# Minibinder changes against a Streptococcus sobrinus GFA family protein

Target, a GFA family protein from Streptococcus sobrinus: MEKIYKGSCHCGQVTYQVLLDFTNGTQRCNCTYCTKTRNWSIRTTPDKFRLLQGADALSDYQGSTHKIFCRFCGTNLYYYGNIPEMGGEFLTIRVNTLD

Starting minibinder: QVRFLVKFLNKISEYKMREFEYKLRREFPNLIIIQNILYDPDYGVTGVNGPFIHSQPDDDVTPKELREAIEKFARKIGARFEIEELQ

A model of the two together, with the target as the first chain:
């Protein structure tokens, strides 16, 4: 069952809205990026995500995915990518950034 | 790249899941293991389900080797399980 959630960075300059369904679970990966940033996340798609404010505060740490964080307070907010063999575009929310 | 989806059929504690992951990573140091954390926004974490496991590109890992190791270590932590190789 999808519900609307809001999220934000620690300093409040970035806010977003997203449709999420927690019944399918959340993810924790053991790769070094996820270990070092303590990534705990939930997968969705870009069409279910809306940035409300703070586009100018966002920075992109681009590796295999676009890892989006607030450049002022350092909060890791979400990451996105496109993996055609796994269904194409995806967007993954850091659960700790939900209000 | 070798990819497996593992489903645990009985309850596995987070402690046992860590033991399983540790033993697999000792034999296959470059594995990516993604745990499925069951979460209820009202109550928090309610459990851990079986993981998605894959090797890295160019890793010298065969499907047979990895499947056998997954099965061995899942049995050692007391899991009943199903395994699906993904393509």
């Amino acid at each position: 069952m999808e519900k609307i959630y809001k999220g934000s960075c620690h300093c409040g300059q970035v806010t977003y809205q997203v449709l999420l369904d927690f019944t399918n679970g959340t993810q924790r990966c053991n790769c070094t990026y996820c270990t070092k940033t303590r990534n705990w996340s939930i997968r969705t798609t870009p069409d279910k995500f809306r940035l409300l404010q703070g586009a100018d505060a966002l920075s992109d740490y681009q590796g295999s995915t676009h890892k989006i964080f607030c450049r002022f307070c350092g909060t890791n907010l979400y990451y996105y990518g496109n993996i055609p063999e796994m269904g194409g575009e995806f967007l993954t929310i850091r659960v700790n950034t939900l209000d | 790249q070798v990819r497996f989806l593992v489903k645990f059929l009985n309850k596995i504690s987070e402690y046992k899941m860590r033991e399983f992951e540790y033993k697999l990573r000792r034999e296959f140091p470059n594995l990516i293991i993604i745990q499925n954390i069951l979460y209820d926004p009202d109550y928090g974490v309610t459990g851990v389900n079986g993981p998605f496991i894959h090797s890295q590109p160019d890793d010298d890992v065969t499907p047979k080797e990895l499947r056998e190791a997954i099965e061995k270590f899942a049995r050692k932590i007391g899991a009943r399980f199903e395994i699906e190789e993904l393509q």

All structures and binding effects described here were computed, and none was measured experimentally.

## L31N+N36M

This mutant was predicted to bind more weakly than the starting design, which remained the template. The binder's loop residue Leu31 had only grazed target Asn30, while Asn36, in strand 2, had lightly touched the target from Asn24 to Gln27. The mutant could not be placed reliably, leaving its contacts and each change's role unknown.

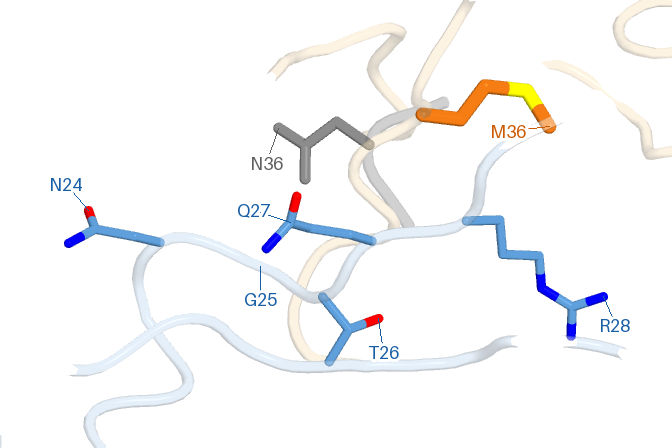
N36M beside target Asn24 to Arg28, with the old side chain gray, the new one orange and target residues blue. Throughout, dashed lines are the polar contacts of just the one model drawn; the text goes by what most predictions agree on, which may be fewer bonds.

## M17A

M17A was predicted to boost binding greatly and became the template. Neither methionine nor alanine at this helix 1 position made a lasting target contact, but binder Glu21 gained a salt bridge to target Arg28. The smaller side chain may have helped indirectly, by letting the helix settle differently.

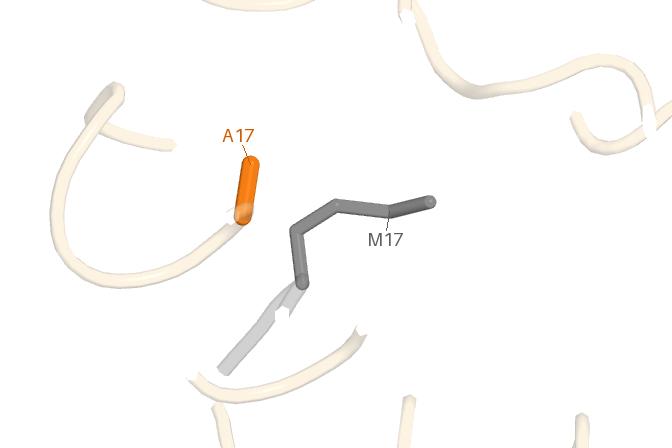
M17A, with no target residue near enough to draw.

## R18E+P51A

The modelled interface improved with R18E+P51A, and both changes were carried forward. In helix 1, Arg18 had pressed against target Arg28, putting two positive charges together; Glu18 formed a salt bridge instead. Position 51, in strand 3, had no steady target contact either way. Binder Asn36 also gained hydrogen bonds to target Gln27 and the backbone of Asn24. Replacing repulsion with attraction was the likeliest explanation, although neither change was tested alone.

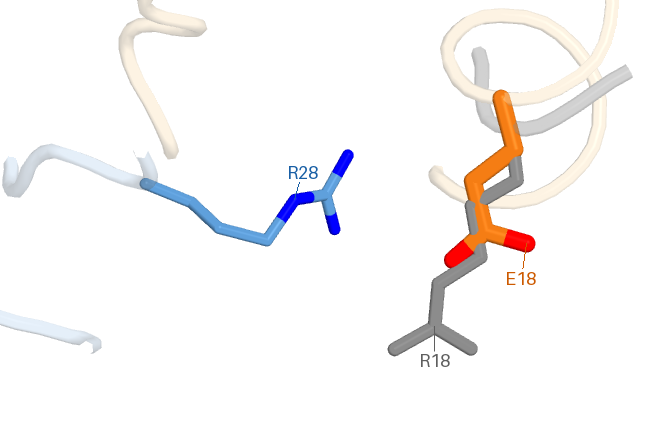
R18E beside target Arg28.

## I33L+L38F

This pair of strand 2 changes was predicted to diminish binding sharply and was dropped. Binder Ile33 had hydrogen-bonded through its backbone to target Asn30, whereas Leu38 had no consistent target contact. No dependable binding arrangement emerged for the mutant. Leucine suits strands less well than isoleucine, and phenylalanine might have crowded the binder's fold, but neither explanation was isolated.

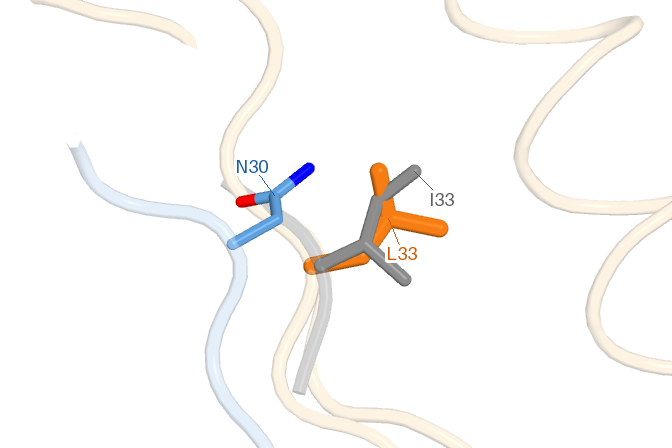
I33L beside target Asn30.

## Q35L

Predicted binding was essentially unchanged by Q35L, so the template stayed. Leucine kept the backbone hydrogen bond between this strand 2 position and target Arg28. Packing against that arginine was gained by binder Glu18 and lost by Ile37. Because the main chain supplied the bond, the glutamine side chain appeared dispensable.

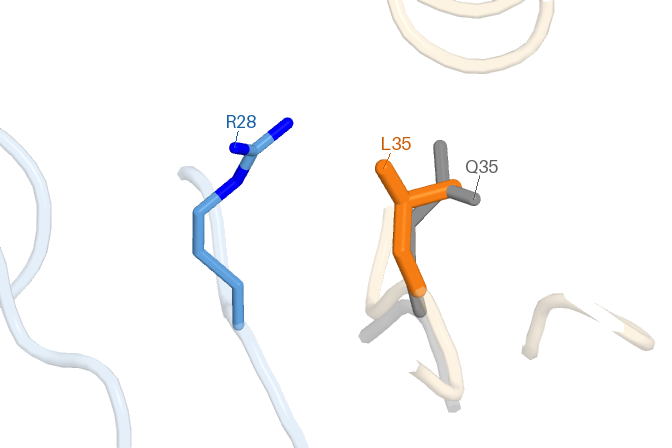
Q35L beside target Arg28.

## P41D

The P41D mutant was predicted to bind more weakly and was not kept. The binder's loop proline had rested against target Tyr5 and Phe22. Aspartate still touched Tyr5, hydrogen-bonded to it and formed a salt bridge with target Lys3, but it lost Phe22, and binder Tyr39 lost target Val95. The new polar contacts apparently did not make up for the lost nonpolar packing or proline's rigidity.

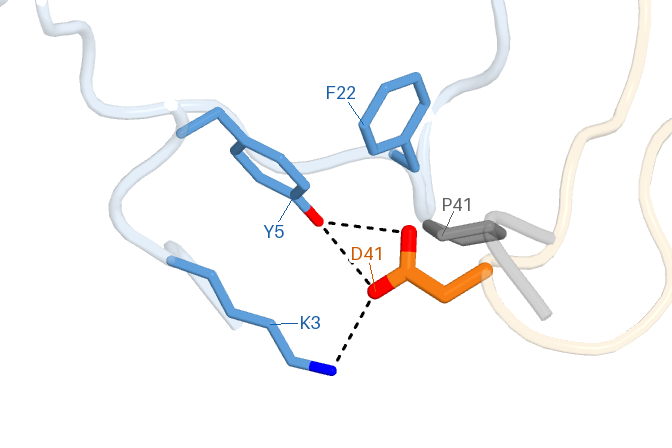
P41D with target Lys3, Tyr5 and Phe22.

## Q35E

With Q35E the modelled interface deteriorated, and the template was retained. Glutamate preserved the backbone hydrogen bond to target Arg28 but formed no salt bridge with it. The contacts did not explain the decline; possibly another negative charge was unwelcome where binder Glu14 and Glu18 already engaged that arginine.

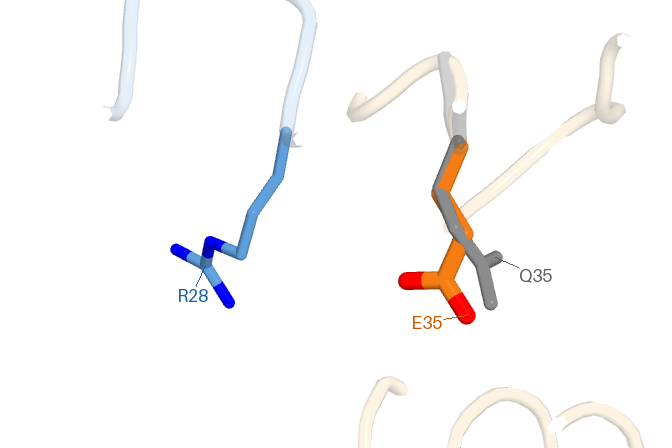
Q35E beside target Arg28.

## N36Q+Y39F

N36Q+Y39F was predicted to bind much more weakly and was set aside. In strand 2, the longer Gln36 kept the hydrogen bond to target Gln27 but lost the one to the Asn24 backbone. Phe39 lay against target Phe22 and Trp40, as tyrosine had, but no longer reached Val95. Binder Ile37 gained packing on target Thr26. Either loss could have contributed to the result.

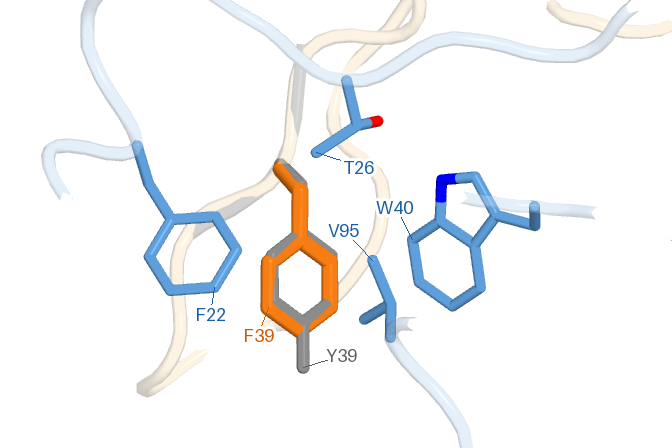
Y39F among target Phe22, Thr26, Trp40 and Val95.

## L31M

L31M made no appreciable difference to predicted binding and was not adopted. Both leucine and methionine hydrogen-bonded to target Asn30 through the binder's loop backbone, so exchanging one nonpolar side chain for another probably mattered little.

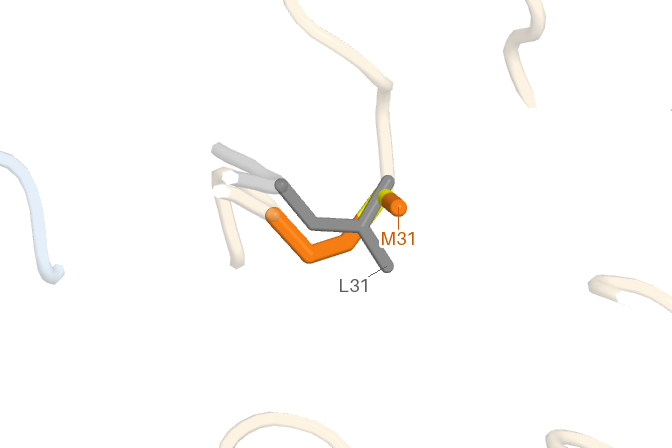
L31M, with no target residue within drawing range.

## Y39F+P41H

Together these changes were predicted to diminish binding, leaving the template in place. This time binder Phe39 retained the packing on target Phe22, Trp40 and Val95. His41 touched target Tyr5 and hydrogen-bonded to the Asp99 backbone but, like Asp41, lost Phe22. That shared loss suggested a preference for proline, though removing the Tyr39 hydroxyl might also have had a cost.

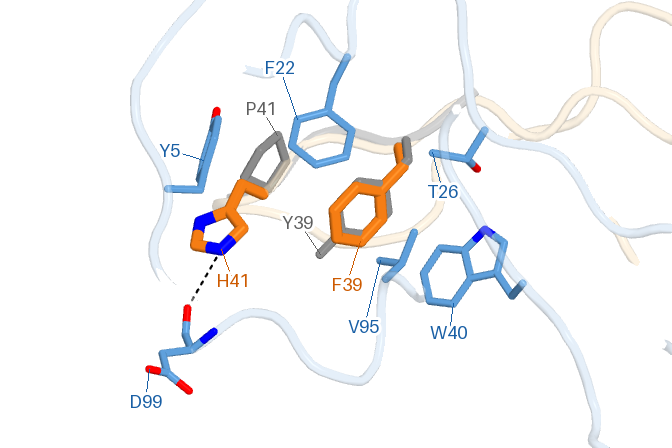
Y39F+P41H with target Tyr5, Phe22, Thr26, Trp40, Val95 and Asp99.

## I32N+I34V

The modelled interface deteriorated in this mutant, which was not carried forward. In strand 2, Ile32 had packed against target Cys31, whereas the polar Asn32 merely brushed Cys29, Asn30 and Cys31. Val34 kept isoleucine's contacts with target Gln27 and Cys29, using a smaller side chain. Reduced nonpolar coverage of the cysteines was a plausible cause, with no way to divide it between the changes.

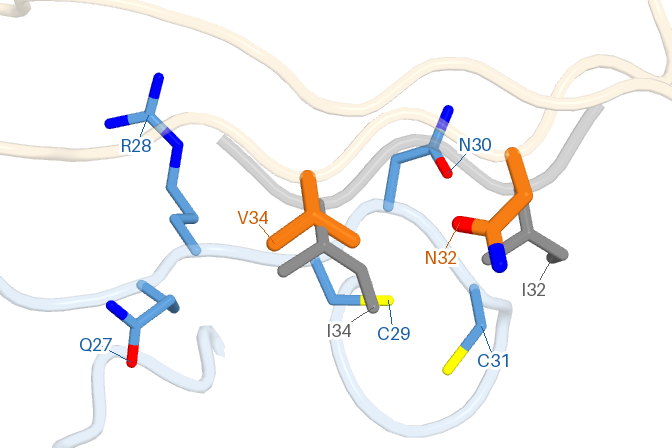
I32N+I34V along target Gln27 to Cys31.

## N36L

A large drop in binding was predicted for N36L, and the template stood. Leucine resembles asparagine in size but has no side-chain hydrogen-bonding groups. It lost the bonds to target Gln27 and the Asn24 backbone, making only glancing contact with Thr26 and Gln27. Binder Glu21 gained a hydrogen bond to target Asn30, evidently without compensating. This single change was the clearest evidence that the site favored asparagine's amide.

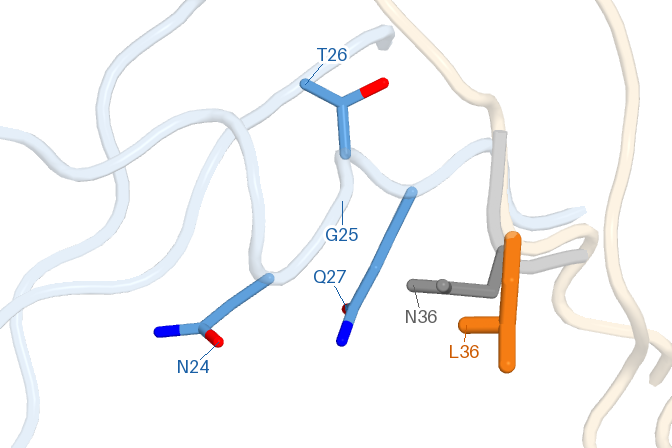
N36L beside target Asn24, Gly25, Thr26 and Gln27.

## N36Q+I37M

This mutant was predicted to bind far more weakly and was discarded. In the template, Asn36 had bonded to target Asn24 and Gln27, while Ile37 had paired its backbone with target Thr26 and leaned on Arg28. The mutant's position on the target was too uncertain to assign contacts. The result fitted the earlier losses on replacing Asn36, although Met37 may have contributed.

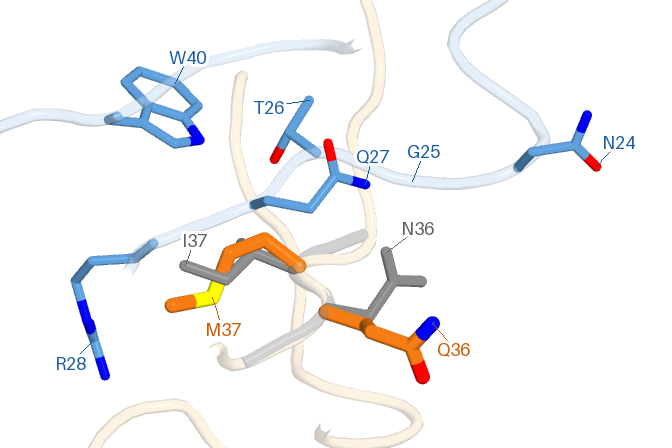
N36Q+I37M laid onto the template's pose, with target Asn24 to Arg28 and Trp40.

## E14P+I33T

The modelled interface was about as good with E14P+I33T as without, and the template was kept. Pro14, in helix 1, gave up glutamate's salt bridge to target Arg28. Thr33 preserved the backbone bonds to target Asn30 and added a side-chain hydrogen bond to it. Binder Glu21 also bonded to and packed against Asn30, while Leu31 lost its bond there, and Tyr39 traded target Val95 for Thr26. These effects may have cancelled, or each may have been small.

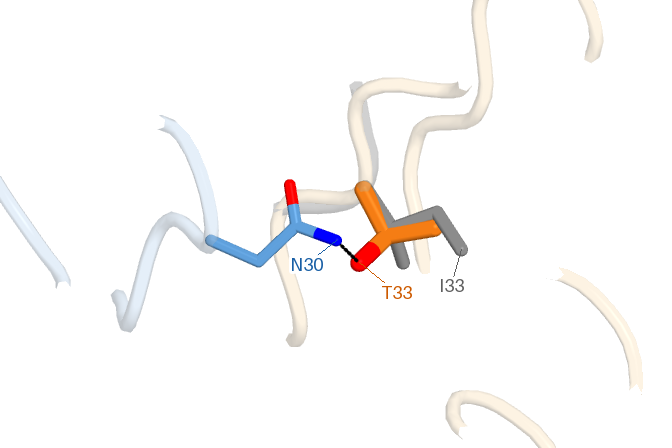
I33T beside target Asn30.

## E14Q

E14Q left predicted binding about level, so it was not taken up. The neutral glutamine lost the salt bridge to target Arg28 and made no steady replacement contact, while binder Tyr39 gained packing on target Thr26. The Glu14 bridge thus seemed expendable, perhaps because Glu18 still balanced the arginine's charge.

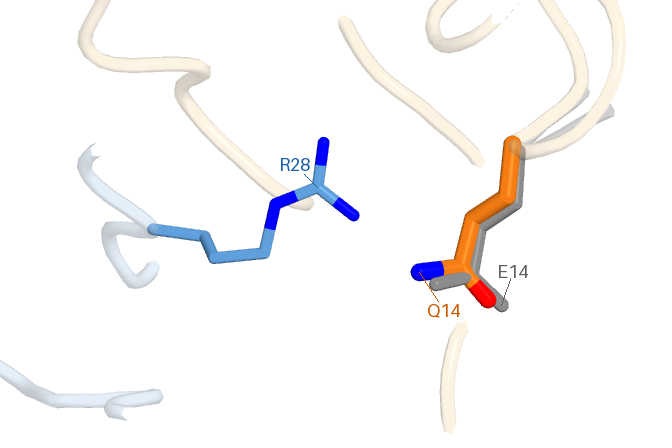
E14Q beside target Arg28.

## R25M+T46Q

R25M+T46Q was predicted to bind more tightly and became the template. Met25, in helix 1, only skimmed target Asn30, as arginine had, and position 46 in strand 3 made no stable target contact before or after. The contacts offered no explanation. Less positive charge on the helix facing target Arg28, or a better-settled binder fold, might have helped.

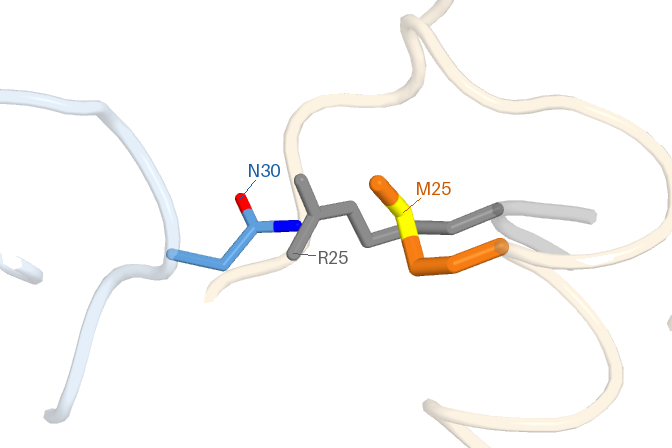
R25M beside target Asn30.

## Q35M+I37Y

These changes were predicted to diminish binding and were not retained. Binder Met35 and Tyr37 kept the backbone bonds to target Arg28 and Thr26 respectively, and Tyr37 still packed on Arg28. However, both Glu14 and Glu18 lost their salt bridges to that arginine, and Tyr39 exchanged target Val95 for Thr26. The bulky tyrosine may have displaced the arginine, although Met35 could not be excluded.

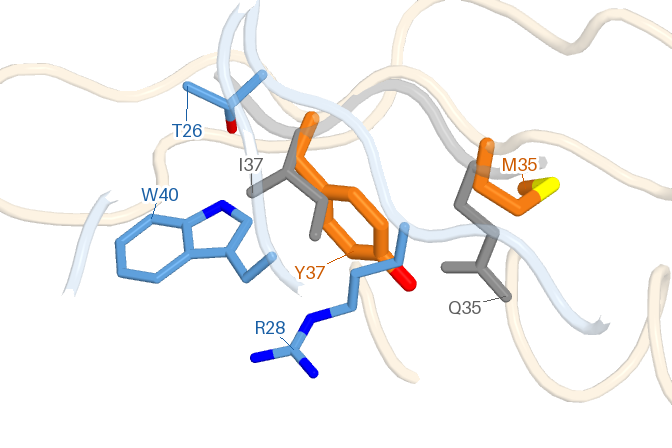
Q35M+I37Y with target Thr26, Arg28 and Trp40.

## Final design

The best design carried M17A+R18E+R25M+T46Q+P51A. It was predicted to bind far more tightly than the starting design, with a confidently modelled interface.

Final sequence: QVRFLVKFLNKISEYKAEEFEYKLMREFPNLIIIQNILYDPDYGVQGVNGAFIHSQPDDDVTPKELREAIEKFARKIGARFEIEELQ

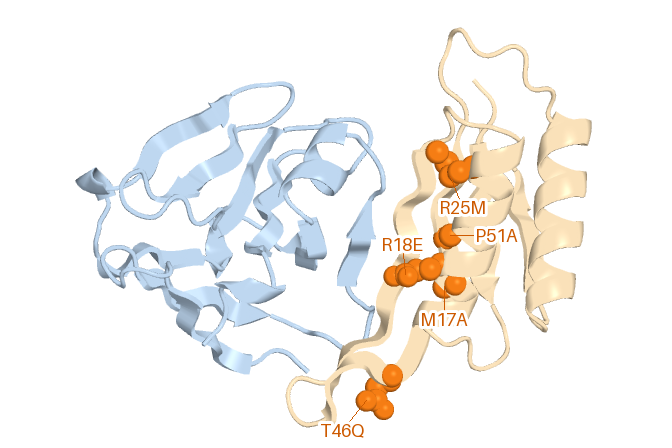
The final complex, with the target pale blue, the binder pale orange and side chains that differ from the start as orange spheres.

## What the predictions favored

The predictions favored a binder strand paired with the target, with backbone bonds from Ile33, Gln35 and Ile37 to target Asn30, Arg28 and Thr26. Asn36 stood out among the side chains, bonding to target Gln27 and the Asn24 backbone; every mutant that replaced it fared worse.

Nonpolar packing flanked this position. Binder Ile32 and Ile34 covered target Cys31 and Cys29, the aromatic Tyr39 met target Phe22, Trp40 and Val95, Pro41 lay on Tyr5 and Phe22, and Val45 touched Trp40. Mutants with polar residues at 32 or 41, or longer side chains at 37, lost predicted binding, though only P41D was tested alone.

Near target Arg28, the predictions favored glutamate over arginine at binder position 18, tolerated a neutral residue at 14 and disfavored glutamate at 35. They also strongly favored alanine over methionine at 17, despite its lack of direct contact. The pattern to follow was to preserve the strand pairing, Asn36 and the nonpolar packing, to avoid placing positive charge against Arg28, and to avoid trading packing for extra polar contacts.